The binder covered a patch of short strands and adjoining loops on a lipoyl-binding domain-containing protein from Pseudomonas syringae, a surface where valines and a leucine lay among small polar residues and glutamates. The binder was a 122-residue nanobody (VHH). Both chains are numbered sequentially, without an antibody numbering scheme.

Target sequence: MSLNAAGPASESAGPSEAVDPQAVLTPVAGSLHTWVVEDGESVSAGQVIAVVEAMKMETSVLAPCAGDVNITQPAGTYLEAGSLIGRIKTVN

Starting nanobody: QVQLQESGGGLVQAGGSLRLSCAASGNIFNVIADGWYRQAPGKEREFVAGILSSGSTNYADSVKGRFTISRDNAKNTVYLQMNSLKPEDTAVYYCAVVLQRRGSRYGFDRYWGQGTQVTVSS

A model of the two together, with the target as the first chain:
């Protein structure tokens, strides 16, 4: 039995917003430097799928779950933290 | 123009360890990321571990805590240390490198190795 308790610390208190488990969100503000997978490519959870650059630092964007990536923002786009840049379409 | 050569695969007992190497040669220009993938018979190729040029690493959940990716930039070689191996780790392991496409601000090219067999006996 594997219980990931809601223990996430304190559920997003206040507005208990559900995290969209298929949304690909940037972890930091910066330029979407490179997608490292093709649109439609099958990816695994935790796989690096894009790189965001800010102030000469690279940060990986990871696939939140397994499935086929749907890219919605092109490389070169400047992004705020938490921006949606794609979604993972789970496969049957 | 870029060639990847995996080595280090083989047969090992469950609970054992192996270290895979992936040596890159050719016109290596601007490495963005390296990765290890695997494909078991009858299954799709799946991501195992990745490392960015910055050194940041990430892993598939099924291997976290057991596998470690690292890179030796001087040798253009990426390693996968696999510990506590299980029969379900049996697969052909492929390395991949992602380079910035020459002449492209945002394009990339990905190159794959030929694969090395890892077999874990129970």
């Amino acid at each position: 039995m594997s219980l990931n308790a809601a223990g996430p610390a304190s559920e997003s208190a206040g507005p208990s917003e559900a995290v969209d488990p298929q949304a690909v969100l940037t972890p930091v503000a910066g330029s979407l430097h490179t997608w490292v997978v093709e649109d439609g490519e099958s990816v695994s959870a935790g796989q690096v799928i894009a790189v965001v650059e800010a102030m000469k630092m690279e940060t990986s964007v990871l696939a939140p779950c397994a499935g086929d990536v749907n890219i919605t923002q092109p490389a070169g786009t400047y992004l705020e933290a938490g921006s949606l840049i794609g979604r993972i379409k789970t496969v049957n | 123009q870029v060639q990847l050569q995996e080595s280090g695969g083989g047969l090992v007992q469950a609970g054992g360890s192996l270290r895979l190497s992936c040596a890159a040669s050719g016109n290596i220009f601007n490495v963005i990321a390296d990765g290890w993938y695997r494909q078991a018979p009858g299954k799709e190729r799946e991501f195992v571990a990745g490392i960015l040029s910055s050194g940041s690493t990430n892993y598939a959940d099924s291997v976290k805590g057991r596998f470690t990716i690292s890179r030796d930039n001087a040798k253009n070689t990426v390693y996968l240390q696999m510990n506590s191996l299980k029969p379900e780790d049996t697969a052909v392991y492929y390395c991949a490198v992602v380079l910035q496409r020459r002449g492209s601000r945002y394009g990339f090219d990905r190159y794959w190795g030929q694969g090395t067999q890892v077999t874990v006996s129970s």

All structures and changes in binding described here came from computational prediction, and none was measured experimentally. Each round made substitutions in the running best, initially the starting nanobody, and was compared with it.

Round 1 combined S56→D in CDR2 with R110→Y in CDR3 and was predicted to bind far worse. Binder S56 had only grazed target S60, whereas R110 had hydrogen-bonded to the backbone of target V36 and formed a salt bridge with E41. The variant could not be placed reliably on the target. Tyrosine cannot supply the charge for that bridge, a plausible cost, although the added aspartate may also have contributed.

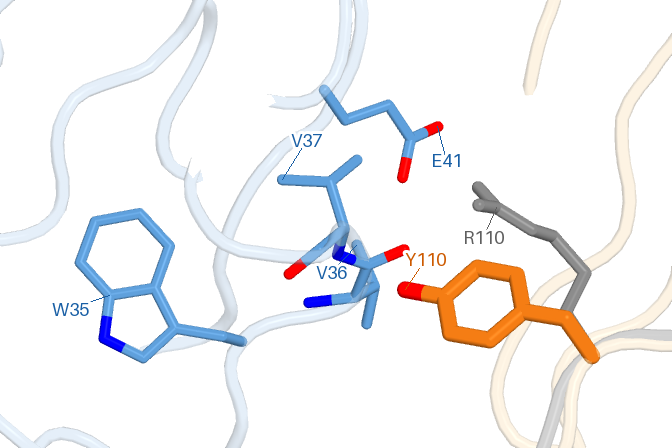
R110→Y near target W35, V36, V37 and E41, with the variant overlaid on the earlier pose; in the close-ups the old side chain is gray, the new one orange and target residues blue. In every panel, a dashed line is a polar contact in that particular model; the discussion ignores those that don't recur across predictions.

In round 2, I32→V in CDR1 and F108→L in CDR3 gave a much poorer predicted binder. Binder I32 had rested on target T34, and the F108 ring had lain along the target stretch from T34 to E38. No dependable pose emerged. Both replacements were smaller, so the pair may have left too little nonpolar surface against this stretch.

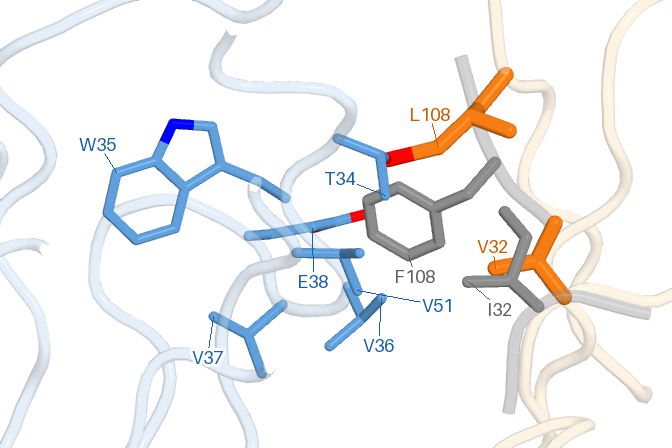
F108→L and I32→V with target T34 to E38 and V51.

Round 3 paired L52→V in CDR2 with R110→K and came out behind in the prediction. Binder L52 had packed against target S60, and R110 had engaged V36 and E41. Valine shortened the reach of the first position, while lysine preserved the charge of the second. The binding mode was uncertain, so neither effect could be traced to particular contacts.

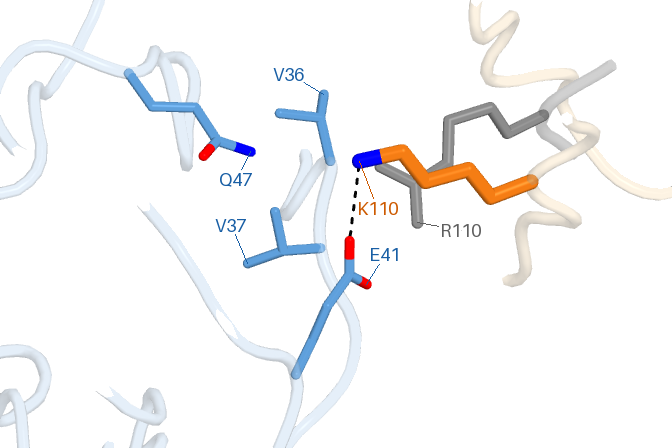
R110→K beside target V36, V37, E41 and Q47.

The round 4 substitutions, N58→L in CDR2 and Y106→K in CDR3, were predicted to impair binding severely. Binder N58 had hydrogen-bonded to the backbone of target G46 while touching V48 and L62, and Y106 had covered target A75 and G76. The variant again lacked a trustworthy pose. Leucine has no side-chain hydrogen-bonding group and lysine has no flat ring, and either loss could have mattered. The starting nanobody remained the running best.

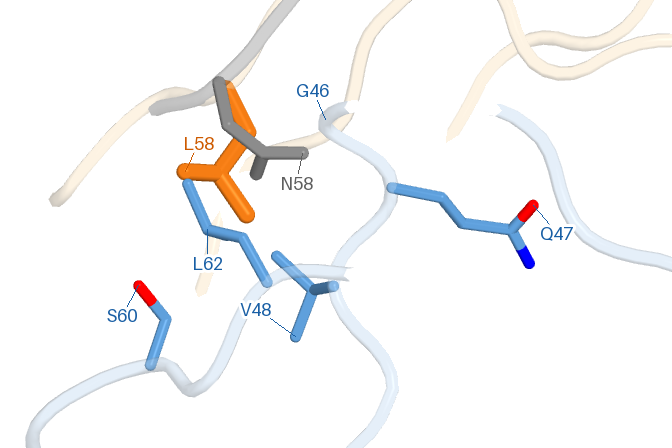
N58→L near target G46, Q47, V48, S60 and L62, with the variant overlaid on the earlier pose.

Round 5 introduced A33→L in CDR1 together with R110→K and came out far ahead in the prediction. Binder A33 had made no consistent contact, but leucine reached target V36 and V48, a natural match of aliphatic side chains. K110 retained both the backbone hydrogen bond to V36 and the salt bridge with E41. Elsewhere, binder N58 switched its hydrogen bond from target G46 to S60, and binder L52 left S60. The new leucine packing seemed the likelier source of the gain, though it was not tested alone. Both substitutions were carried forward.

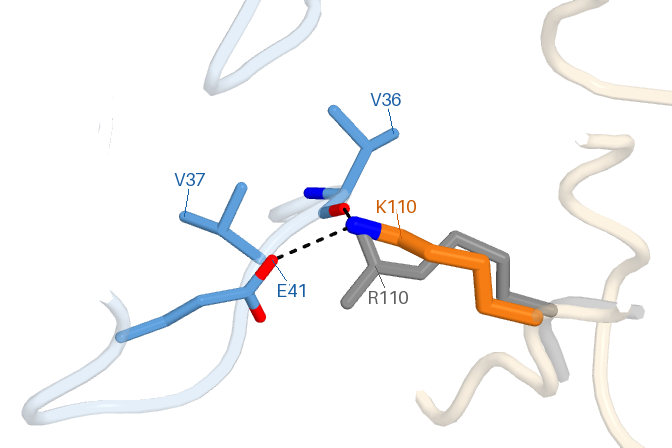
R110→K with target V36, V37 and E41.

In round 6, V98→T and Y106→F, both in CDR3, were predicted to improve binding. Threonine, similar in shape to valine, continued to pack against target V36. Phenylalanine kept a ring over target A75 and G76, and its main chain gained a hydrogen bond to T34. Because that bond did not involve the side chain, it suggested a small adjustment of the loop, which either substitution might have caused. This variant became the running best.

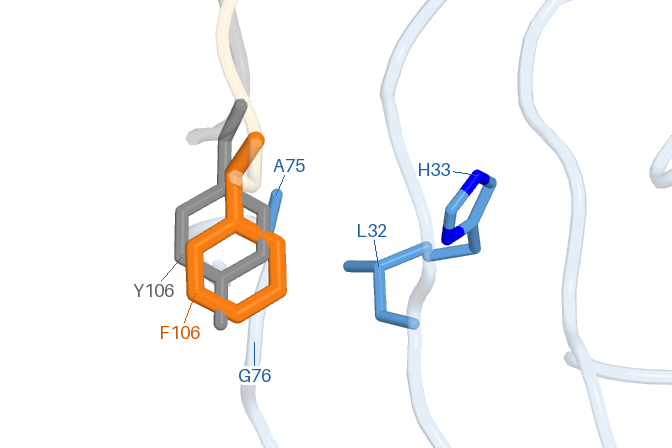
Y106→F with target L32, H33, A75 and G76.

Round 7 tested I28→L in CDR1 with the reversion F106→Y, a pair predicted to be neutral. Neither residue at binder position 28 touched the target consistently. Y106 kept the packing on target A75 and G76 and the backbone bond to T34, suggesting that the ring hydroxyl mattered little here. Neither substitution was retained.

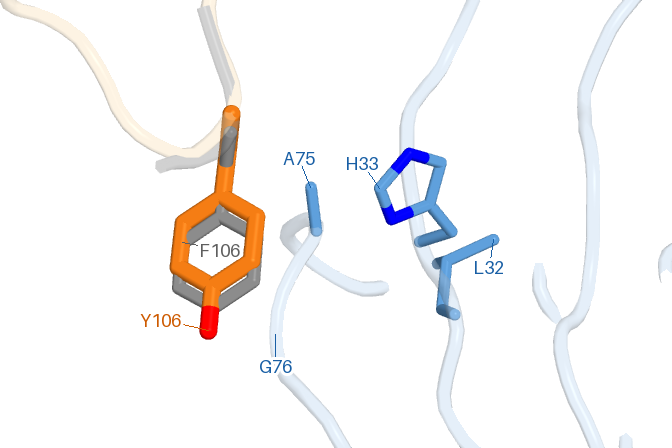
F106→Y with target L32, H33, A75 and G76.

With L33→W and L52→I, the round 8 variant was predicted to bind much worse. Tryptophan touched target V36 but no longer V48, while isoleucine packed against target E58 as L52 did in the running best. Binder I32 lost target T34, and in the framework Y37 lost target Q47 and F47 lost its backbone bond to S44. Binder R105 gained a salt bridge with target E53, and F106 reached target S31 and H33. The bulky indole may have fitted poorly between the valines and displaced its neighbours, although the isoleucine could have shared responsibility.

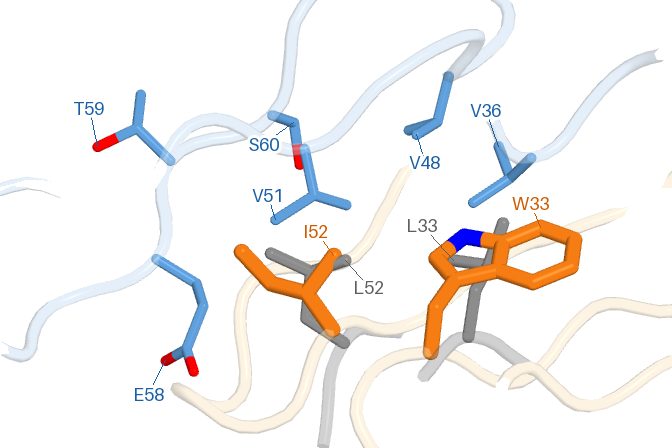
L52→I and L33→W with target V36, V48, V51, E58, T59 and S60.

Round 9 placed two tyrosines in CDR2, S53→Y and N58→Y, and yielded a poorer predicted binder. Binder S53 had hydrogen-bonded to target E58, whereas Y53 found no stable partner. Binder Y58 preserved the packing on target V48 and L62 and the hydrogen bond to S60, and also packed against that serine. The clearest loss was therefore at position 53, where a short hydroxyl side chain apparently suited the distance to the glutamate.

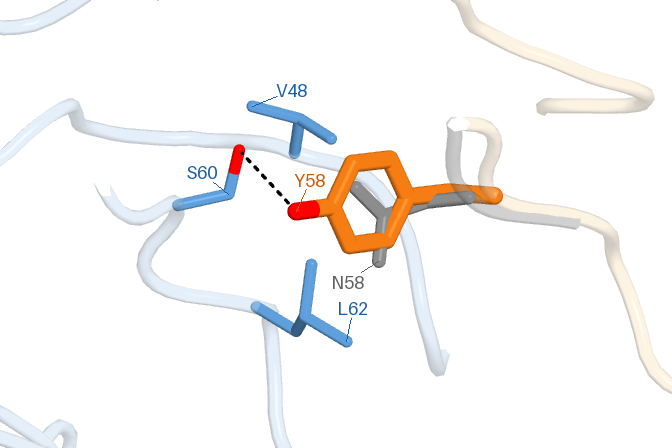
N58→Y with target V48, S60 and L62.

In round 10, F106→W and F108→V were predicted to be deleterious. The nanobody shifted, and W106 lay on target I71 to P74 instead of A75 and G76, without the bond to T34. V108 reached target V37 and E38 but gave up W35 and V36. Binder I32 moved from target T34 to V36, L33 lost V48 and Y37 lost Q47, while binder L52 gained target V51 and S54 bonded to target E58. Enlarging one CDR3 side chain while shrinking the other appeared to unsettle the fit.

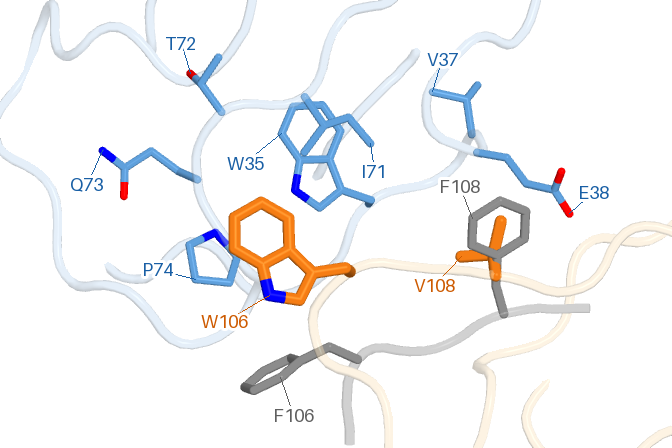
F106→W and F108→V with target W35, V37, E38 and I71 to P74, with the old binder overlaid on the new pose.

Round 11 joined L52→R to F106→Y and fell far behind in the prediction. Arginine hydrogen-bonded to target S60 in place of packing on target E58, and Y106 kept the contacts of the phenylalanine. Binder N58 regained its bond to target G46, but L33 lost V36, Y37 lost Q47 and S53 lost its bond to the glutamate. Since Y106 had been tolerated in round 7, the long, charged arginine was the more probable cause.

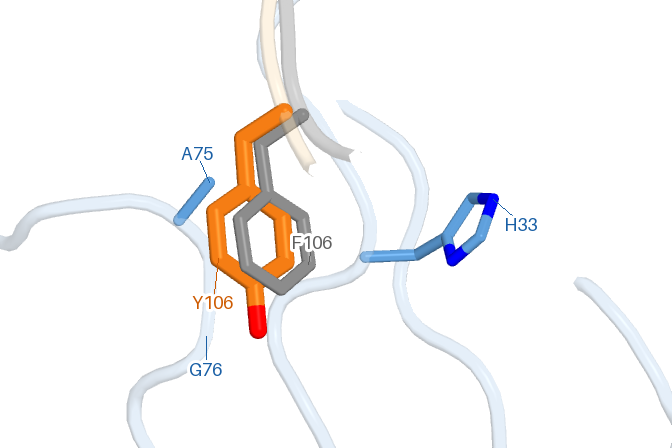
F106→Y near target H33, A75 and G76, with the old binder overlaid on the new pose.

Round 12 made the single substitution L33→E, which was predicted to be strongly deleterious. Glutamate only brushed target V36 and V48, where leucine had packed against both. The hydrogen bonds from binder S53, N58 and F106 to target E58, S60 and T34, respectively, disappeared. New contacts of binder I32, L52 and N58 with target V36, V51 and G46 did not compensate. This isolated position 33 as important, presumably because two valines offer a carboxylate nothing to replace the water it would shed.

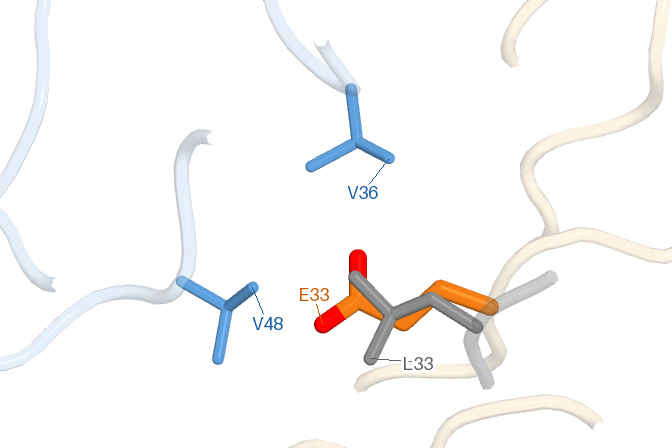
L33→E with target V36 and V48.

The round 13 pair, T98→F and F106→S, was predicted to impair binding. F98 still packed on target V36, but S106 touched only A75, losing G76 and the backbone bond to T34. Binder K110 also lost its hydrogen bond to target V36, while F47 gained V48. Serine probably covered too little of the flat alanine–glycine surface, and the larger residue at 98 may have crowded the region around V36.

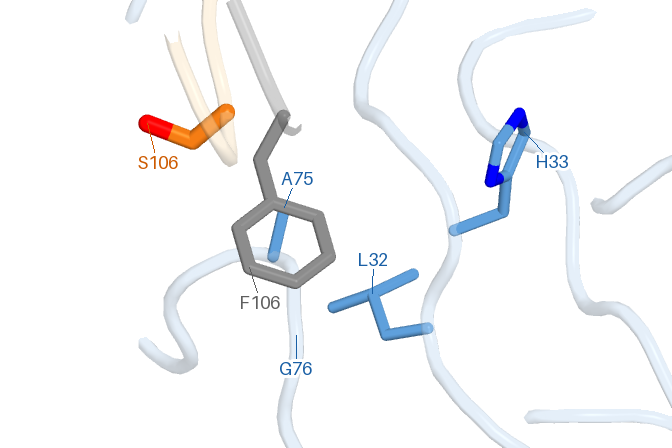
F106→S with target L32, H33, A75 and G76.

In round 14, F108→P alone produced a far poorer predicted binder. Proline stayed against target V36, V37 and E38 but lost W35, and the binder moved on the surface. Binder I32 and L52 picked up target V51, while Y37 left Q47, T98 left V36 and F106 no longer bonded to T34. Proline removes the aromatic ring and constrains the backbone, and either change could have disturbed CDR3.

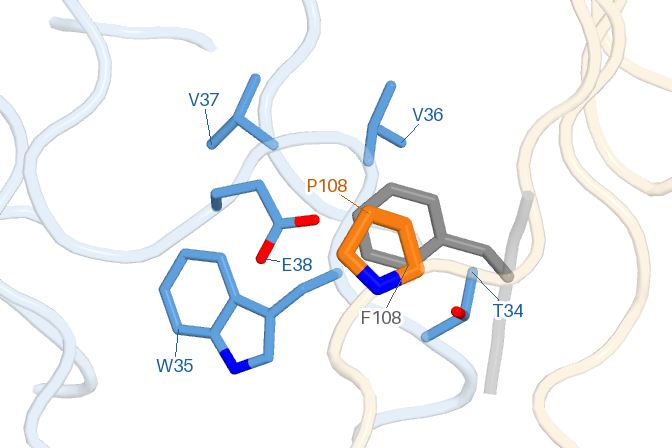
F108→P with target T34 to E38.

Round 15 combined L52→F with R105→K in CDR3 and was predicted to bind far worse. Both arginine and lysine at 105 made only glancing contact with target H33. F52 left target E58 for V48, V51 and S60, but binder L33 lost target V36, Y37 lost Q47 and S53 lost its hydrogen bond. The same losses had accompanied arginine at 52, suggesting that a large side chain there gained its contacts at its neighbours' expense.

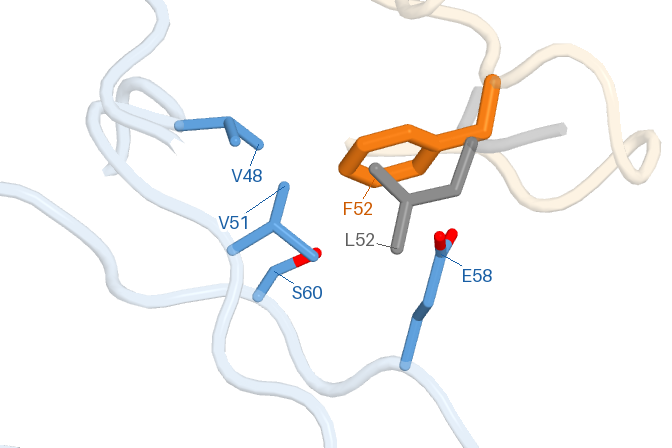
L52→F with target V48, V51, E58 and S60.

Round 16 tested N58→D by itself, and it was predicted to be beneficial. Aspartate packed on target V48 and L62 and hydrogen-bonded to S60, just as asparagine had, and binder F47 added contact with V48. A carboxylate may accept the serine's hydrogen bond more strongly, but the nearly unchanged contacts did not establish the reason. The substitution was kept.

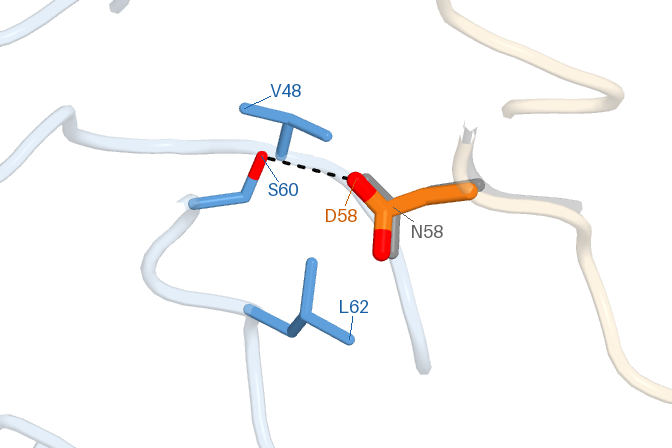
N58→D with target V48, S60 and L62.

The round 16 design was the best overall, carrying A33→L, N58→D, V98→T, Y106→F and R110→K. It had a confidently modelled interface and was predicted to bind far better than the starting nanobody.

Final nanobody: QVQLQESGGGLVQAGGSLRLSCAASGNIFNVILDGWYRQAPGKEREFVAGILSSGSTDYADSVKGRFTISRDNAKNTVYLQMNSLKPEDTAVYYCAVTLQRRGSRFGFDKYWGQGTQVTVSS

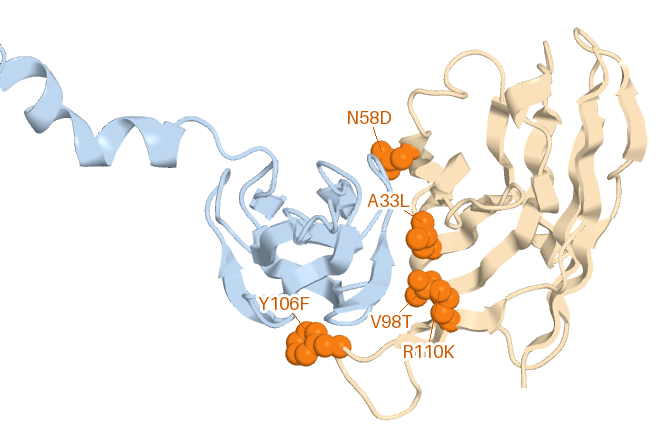
The whole final complex, with the target in pale blue, the binder in pale orange and side chains that differ from the start as orange spheres.

Taken together, the predictions favored a medium-sized aliphatic side chain at binder position 33, spanning target V36 and V48, and phenylalanine at 108 along target W35 to E38. Position 106 suited phenylalanine or tyrosine over target A75 and G76. Around these, the favored polar contacts were a positive charge at binder 110 facing target E41, serine at 53 bonding to target E58, and aspartate at 58 bonding to target S60. Binder I32, L52 and T98 supplied further packing, and framework F47 lay against target S44 and G46 to V48.

The clearest things to avoid, each shown by a single substitution, were a negative charge at 33 and proline at 108. Evidence from paired substitutions also argued against tryptophan at 33, bulky residues at 52 or 53, smaller ones at 108, serine, lysine or tryptophan at 106, and loss of the charge at 110. On this surface the predictions favored side chains sized to fit without displacing the contacts around them.